# Reading the interface between a nanobody and a putative transcriptional regulator

The target is a putative transcriptional regulator from Betaproteobacteria, possibly a single domain of it. Every structure and effect described here is a model's prediction, plausible but untested by experiment.

Target sequence: MIRLRLTELLADESFRRGRRVELLEVAQATGIHRTTLSKMVNVRGYNATLANVDALCKFFRCGVGDIATYVRDEDVPAAAGDVRSAPEQP

Starting nanobody: DVQLVESGGGVVQPGGSLRLSCVASGYTEGIKPMGWYRQAPGKEREKVAHISSLGRTHYADSAKGRFTISRDESKNTVYLQMNSLRPEDTAAYYCRAIDILTLNFYWGQGTLVTVSS

Predicted complex (target, then binder):
């Protein structure tokens, strides 16, 4: 799955600036709705638009690979009810 | 809460080496960016090196080629290997971290490095 690293980028920008940079500030700077940014943080596999990714690259002065990373499905914590459901019957 | 504890400081001759350690303890699950600052007497605190949340290393010009920052995530520890030490590296060295979940900043207490004959 594709994981969006917005929390990490916020922390790195906060580290660089020496102050907290929060989602509201990013929303104001990029024009992305705060609720969309919140979904990028909180919704696993959230389908962000390339326009959103472009705006974030400009704000954080980074590349797409810094914002989005591929995570193998076996390395992602399982969602509730996501179990192997096809056991062989005796 | 999060606590940072530095160690590894001491007195060393010019050209010598030291390895600093910073151990994070407490609620550390969100601690990702970590780094080292230093403050010489009468000077402002300045960045030396850090590891970003994305795992990239960054160095101040004064540290490039001589210092190496690294992390052992299983121990919540960041290291600063300091080689080819000079008298101007004499300072208190401080660990800094930020929690990606709260955006709270943390400082350690510092460890003293003295480079002198």
């Amino acid at each position: 799955m594709i994981r969006l690293r917005l929390t990490e980028l916020l922390a790195d920008e906060s580290f660089r600036r020496g102050r907290r940079v929060e989602l509201l500030e990013v929303a104001q700077a990029t024009g992305i709705h705060r609720t969309t940014l919140s979904k990028m943080v909180n919704v696993r596999g959230y389908n962000a638009t390339l326009a959103n990714v472009d705006a974030l690259c400009k704000f954080f002065r980074c590349g797409v690979g810094d914002i989005a990373t591929y995570v193998r499905d076996e390395d992602v914590p399982a969602a509730a009810g996501d179990v192997r459901s096809a056991p062989e019957q005796p | 809460d999060v606590q940072l504890v530095e160690s590894g400081g001491g007195v060393v001759q010019p050209g010598g080496s030291l390895r600093l350690s910073c151990v994070a303890s407490g609620y550390t699950e969100g601690i990702k960016p970590m780094g080292w600052y230093r403050q010489a007497p009468g000077k402002e605190r300045e960045k030396v090196a850090h590891i970003s949340s994305l795992g990239r290393t960054h160095y101040a010009d004064s540290a490039k080629g001589r210092f190496t920052i690294s992390r052992d995530e299983s121990k919540n520890t960041v290291y600063l290997q300091m080689n080819s030490l000079r008298p101007e590296d004499t300072a208190a060295y401080y660990c800094r971290a930020i929690d990606i979940l709260t955006l709270n900043f943390y400082w350690g207490q510092g460890t003293l490095v003295t480079v002198s004959s």

Numbering runs sequentially along each chain, not by an antibody scheme.

The nanobody sits against a target helix and the loop after it. Binder Pro33 in CDR1, Tyr37 and His50 in the framework, and Arg96 and Ile98 in CDR3 gather around target Phe15. CDR2 meets target Arg5, Glu8, Asp12 and Asp66, while CDR3 extends over target Ala11 and Ser14 to the loop from Gly18 to Arg20.

Each variant is made from, and compared with, the template, meaning the best design so far. Changes always name binder residues.

## CDR3 against the helix and loop

Problem: Suppose F105H were present. Would the nanobody be predicted to bind more poorly?

Solution: No, about as well as before, and the template stays. Phe105 rests on target Ser14, Gly18 and Arg19, whereas histidine lies against Arg20. Binder Ile100 and Leu103 give up some packing, but Arg96 and Ile100 gain hydrogen bonds and Tyr37 reaches target Gly18. These shifts may cancel out.

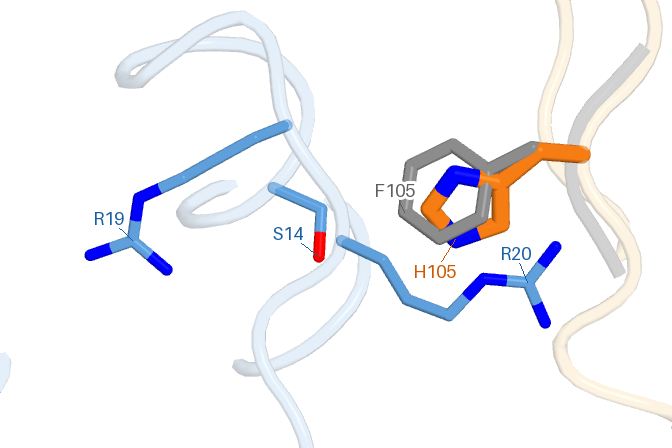
F105H near target Ser14, Arg19 and Arg20, with the old binder laid onto the new pose, the old side chain gray, the new one orange and target residues blue. In every panel, a dashed line is a polar contact in that particular model; a bond that most other predictions lack is treated as absent in the text.

Problem: Say what I98R does to the modelled interaction.

Solution: It loosens it greatly, and is dropped. Ile98 nestles against target Ala11, Ser14 and Phe15; with arginine, the model cannot place the binder reliably. A long, charged side chain probably suits this close, largely nonpolar spot badly.

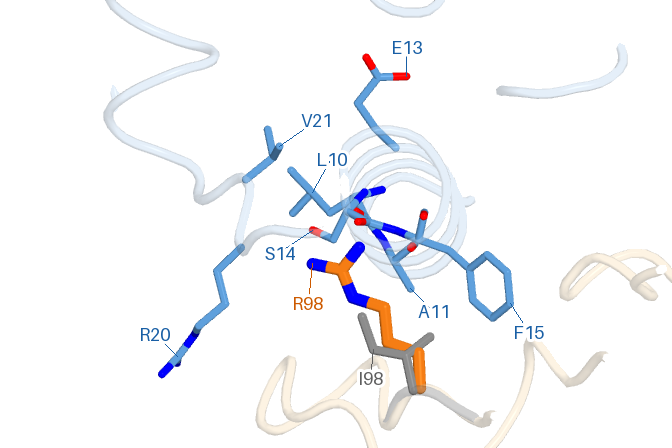
I98R laid onto the earlier design's pose, near target Ala11, Ser14, Phe15 and Arg20.

## Around target Asp66 and Phe15

Problem: In the prediction, does R56G help or hurt?

Solution: It hurts, so arginine stays. Binder Arg56 forms a salt bridge with target Asp66, and the glycine variant has no dependable pose. Glycine removes the charge and makes the backbone more flexible; either could contribute.

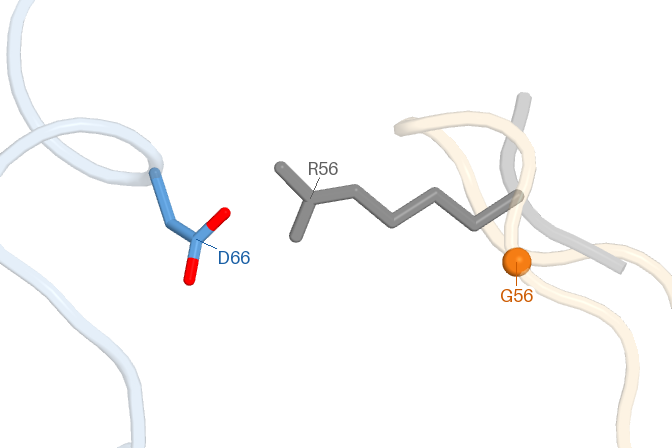
R56G beside target Asp66.

Problem: Is R56K expected to increase affinity?

Solution: No, little difference is expected, and the template stands. Lysine keeps the salt bridge to target Asp66. Together with the glycine result, this suggests that a positive charge on a long side chain matters more than arginine's particular shape.

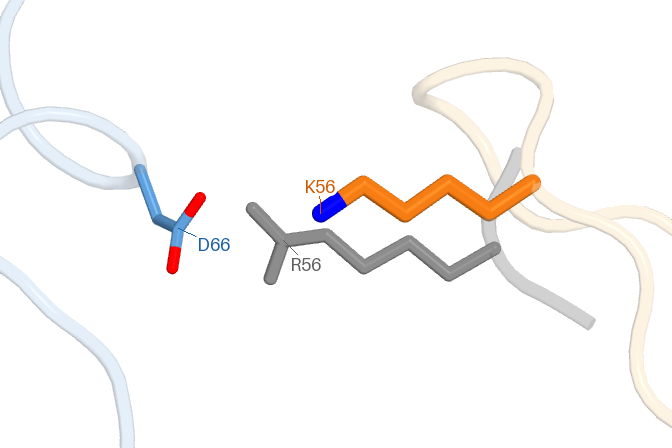
R56K beside target Asp66.

Problem: Does the F105N variant lose predicted affinity?

Solution: Yes, and it is set aside. In place of phenylalanine's packing on target Ser14, Gly18 and Arg19, asparagine only grazes Arg20, and binder Leu103 loses its contact with that arginine. Since histidine is tolerated, a ring's broad, flat surface may be what counts.

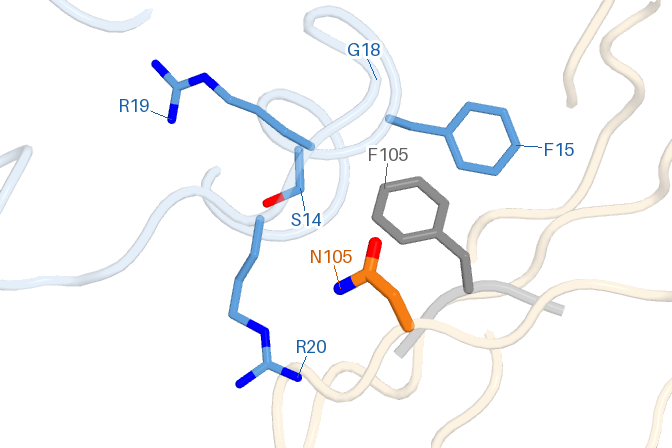
F105N near target Ser14, Phe15, Gly18, Arg19 and Arg20.

Problem: With P33D, would the nanobody become a poorer binder in the model?

Solution: Yes, a poorer one, so proline remains. Pro33 lies against target Ala11 and Phe15, but with aspartate the pose becomes uncertain. A carboxylate is likely unwelcome against nonpolar groups and near target Asp12, and proline's backbone restraint is lost too.

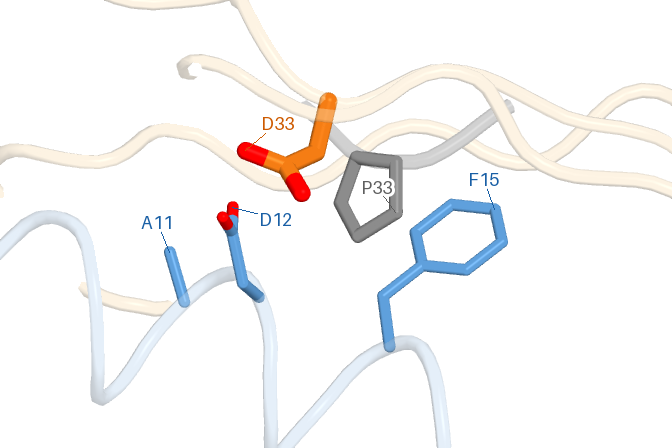
P33D near target Ala11, Asp12 and Phe15.

## CDR2 and the tip of CDR3

Problem: What does S53A do to the predicted interaction?

Solution: It tightens it, and this variant becomes the template. Alanine keeps serine's packing on target Glu8 and its backbone hydrogen bond to Asp12, but gives up the side-chain bond to Asp12. The contacts alone do not explain the gain. Perhaps that bond fails to repay the cost of taking the hydroxyl out of water.

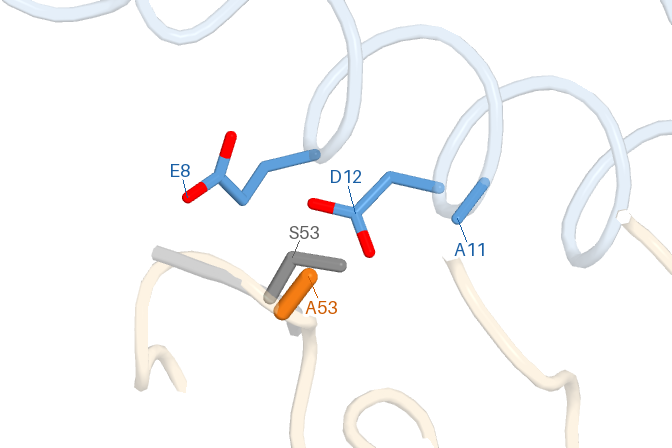
S53A near target Glu8, Ala11 and Asp12.

Problem: With Ala53 in place, is R56K predicted to help or hurt?

Solution: Neither, and the template keeps arginine. Lysine again pairs with target Asp66. Binder Ile98 loses its contact with target Ala11, at no evident cost.

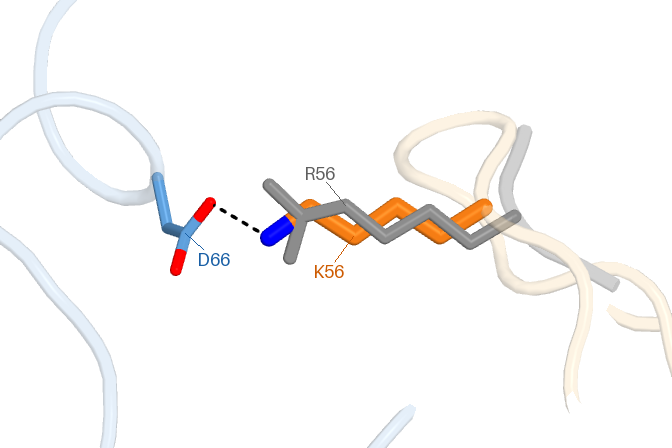
R56K in the Ala53 background, beside target Asp66.

Problem: Should we expect T102D to raise affinity?

Solution: No, it is expected to stay about the same, and the change is not kept. In this template, Thr102 merely brushes target Arg20, as does aspartate. No salt bridge forms, a reminder that nearby opposite charges need not pair.

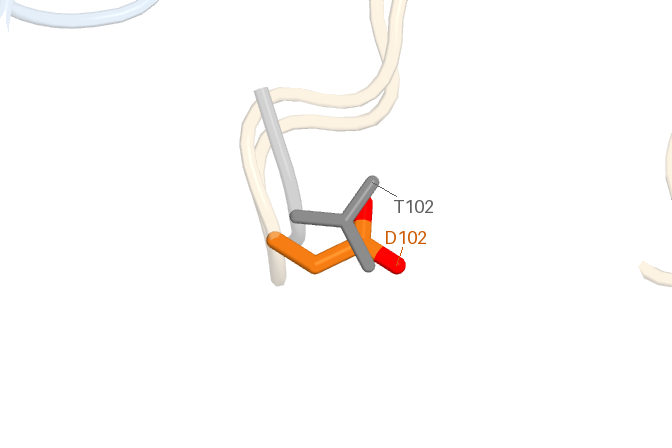
T102D, with no target residue close enough to be drawn.

Problem: Does L54D cost the binder predicted affinity?

Solution: Yes, a great deal, so leucine stays. Leu54 packs against target Arg5, Glu8 and Asp66, while the aspartate variant finds no convincing pose. Charged residues have nonpolar stems that leucine can cover. Aspartate probably loses that packing and is repelled by the acids, despite the nearby arginine.

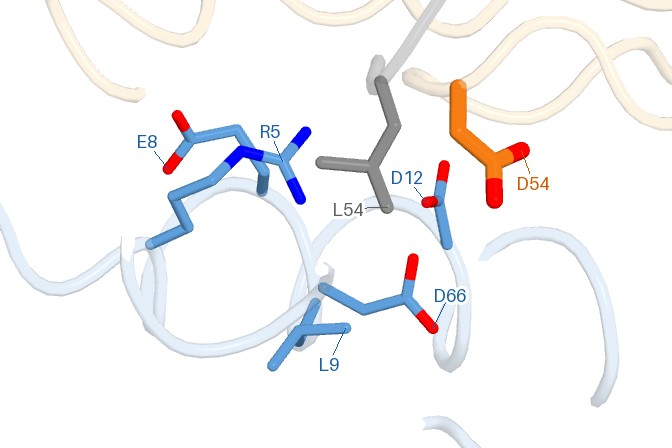
L54D among target Arg5, Glu8, Leu9, Asp12 and Asp66.

## CDR1 and the base of CDR3

Problem: Suppose we introduce E29S. Would modelled binding suffer?

Solution: No, it improves, and Ser29 joins Ala53 in the template. Neither glutamate nor serine makes lasting contact with the target, yet the backbone of binder Leu54 gains a hydrogen bond to target Asp12. The effect seems indirect, perhaps a resettling of the loops or less repulsion from the target's acidic residues.

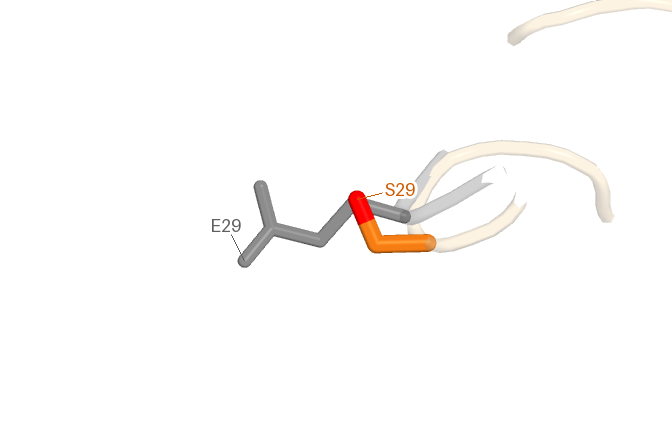
E29S, with no target residue near enough to be shown.

Problem: Say how I98W affects the computed interaction.

Solution: It loosens it sharply, and isoleucine is retained. In this template, Ile98 touches target Ser14 and Phe15. Tryptophan meets Ala11, Ser14 and Arg20 but loses Phe15, and binder Leu103 comes away from Ala11. As with arginine, the side chain may simply be too big.

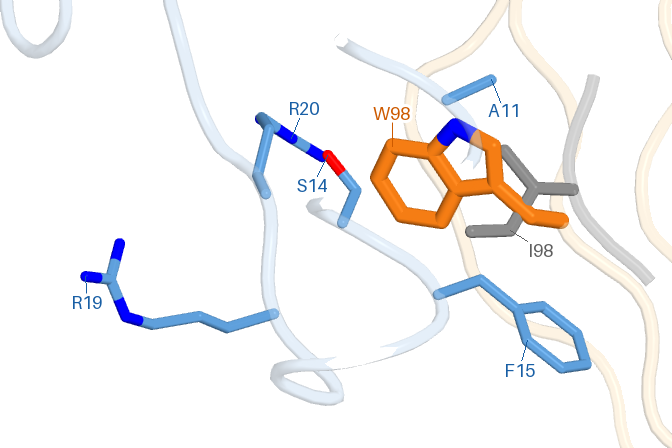
I98W near target Ala11, Ser14, Phe15, Arg19 and Arg20.

Problem: Does P33L help or hurt predicted binding?

Solution: It hurts badly and is discarded. Leucine keeps proline's contact with target Phe15 but trades Ala11 for Asp12, while binder Ile98 loses target Ser14. Being nonpolar is apparently not enough here, and the extra bulk may disturb neighboring packing.

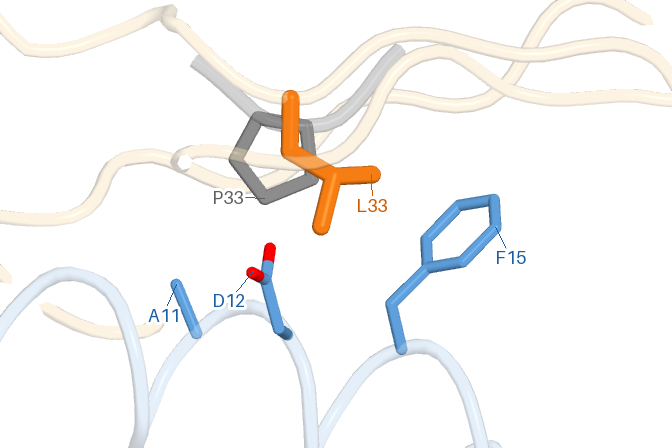
P33L near target Ala11, Asp12 and Phe15.

Problem: Is an increase in affinity expected from P33H?

Solution: No, a large decrease is expected, and the template is unaltered. Proline's fit against target Ala11 and Phe15 gives way to a complex the model cannot settle. Histidine's larger, polar ring probably reproduces neither that fit nor the backbone restraint.

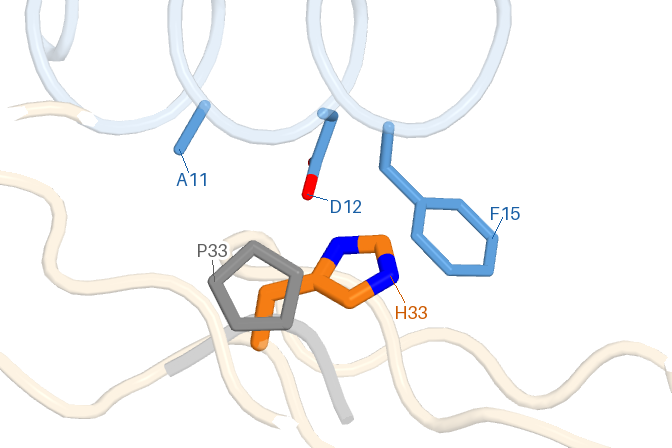
P33H near target Ala11, Asp12 and Phe15.

Problem: Is the A97G variant predicted to lose affinity?

Solution: No, it is predicted to gain, and Gly97 enters the template. Ala97 only skims target Phe15, and glycine has no persistent contact, so the contacts offer no explanation. Removing the methyl group might let the base of CDR3 settle more comfortably.

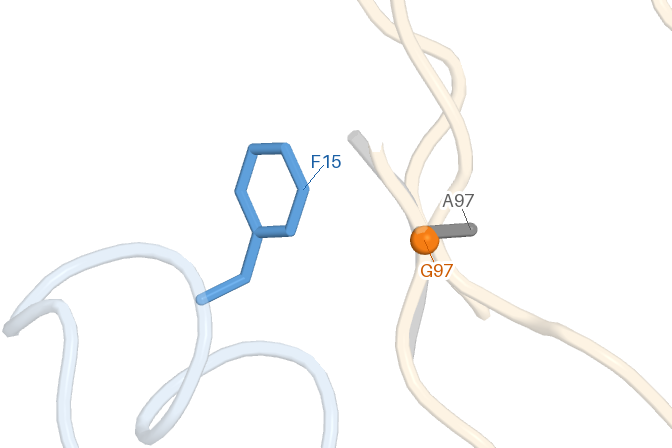
A97G near target Phe15.

Problem: If P33V were added, would the model predict a poorer binder?

Solution: Yes, a much poorer one, and proline stays. Valine touches target Ala11, Asp12 and Phe15, just as proline does in this template. Binder Ile100 gains packing on Ala11, but Leu54 loses its backbone hydrogen bond to Asp12. Since even a similarly sized nonpolar residue fares badly, proline's ring and backbone geometry probably matter.

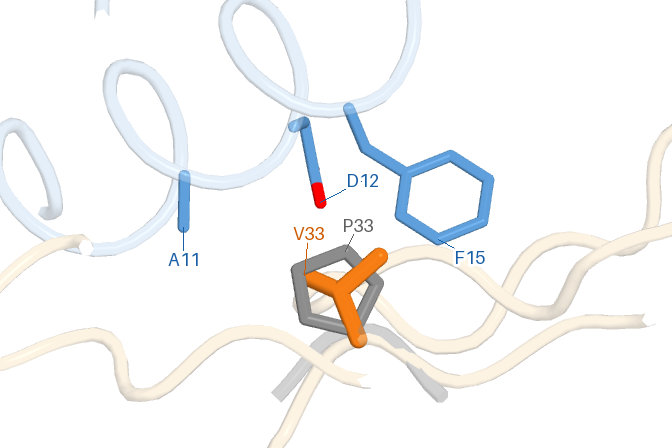
P33V near target Ala11, Asp12 and Phe15.

## The whole interface

The best design is E29S+S53A+A97G. It is predicted to bind far better than the starting nanobody, and its interface is modelled with confidence.

Final sequence: DVQLVESGGGVVQPGGSLRLSCVASGYTSGIKPMGWYRQAPGKEREKVAHISALGRTHYADSAKGRFTISRDESKNTVYLQMNSLRPEDTAAYYCRGIDILTLNFYWGQGTLVTVSS

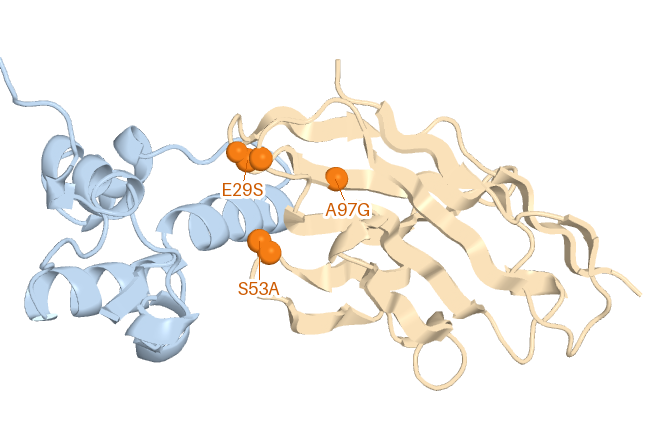
The whole final complex, with the target pale blue, the binder pale orange and the side chains that differ from the start as orange spheres.

The predictions favor a closely fitted, largely nonpolar surface around target Ala11 and Phe15. Binder position 33 wants proline, and position 98 prefers isoleucine to the larger residues tried. Binder Tyr37, His50, Ile100 and Leu103 add packing, and Asn104 hydrogen-bonds to target Arg20, though these positions are not varied. Toward the target loop, position 105 does best with an aromatic ring.

In CDR2, the predictions favor alanine at 53 and leucine at 54, with their backbones bonding to target Asp12, and arginine or lysine at 56 to meet target Asp66. Away from direct contact, they favor the small residues Ser29 and Gly97. They argue against aspartate at 54, glycine at 56, asparagine at 105, added bulk at 98, and replacing Pro33.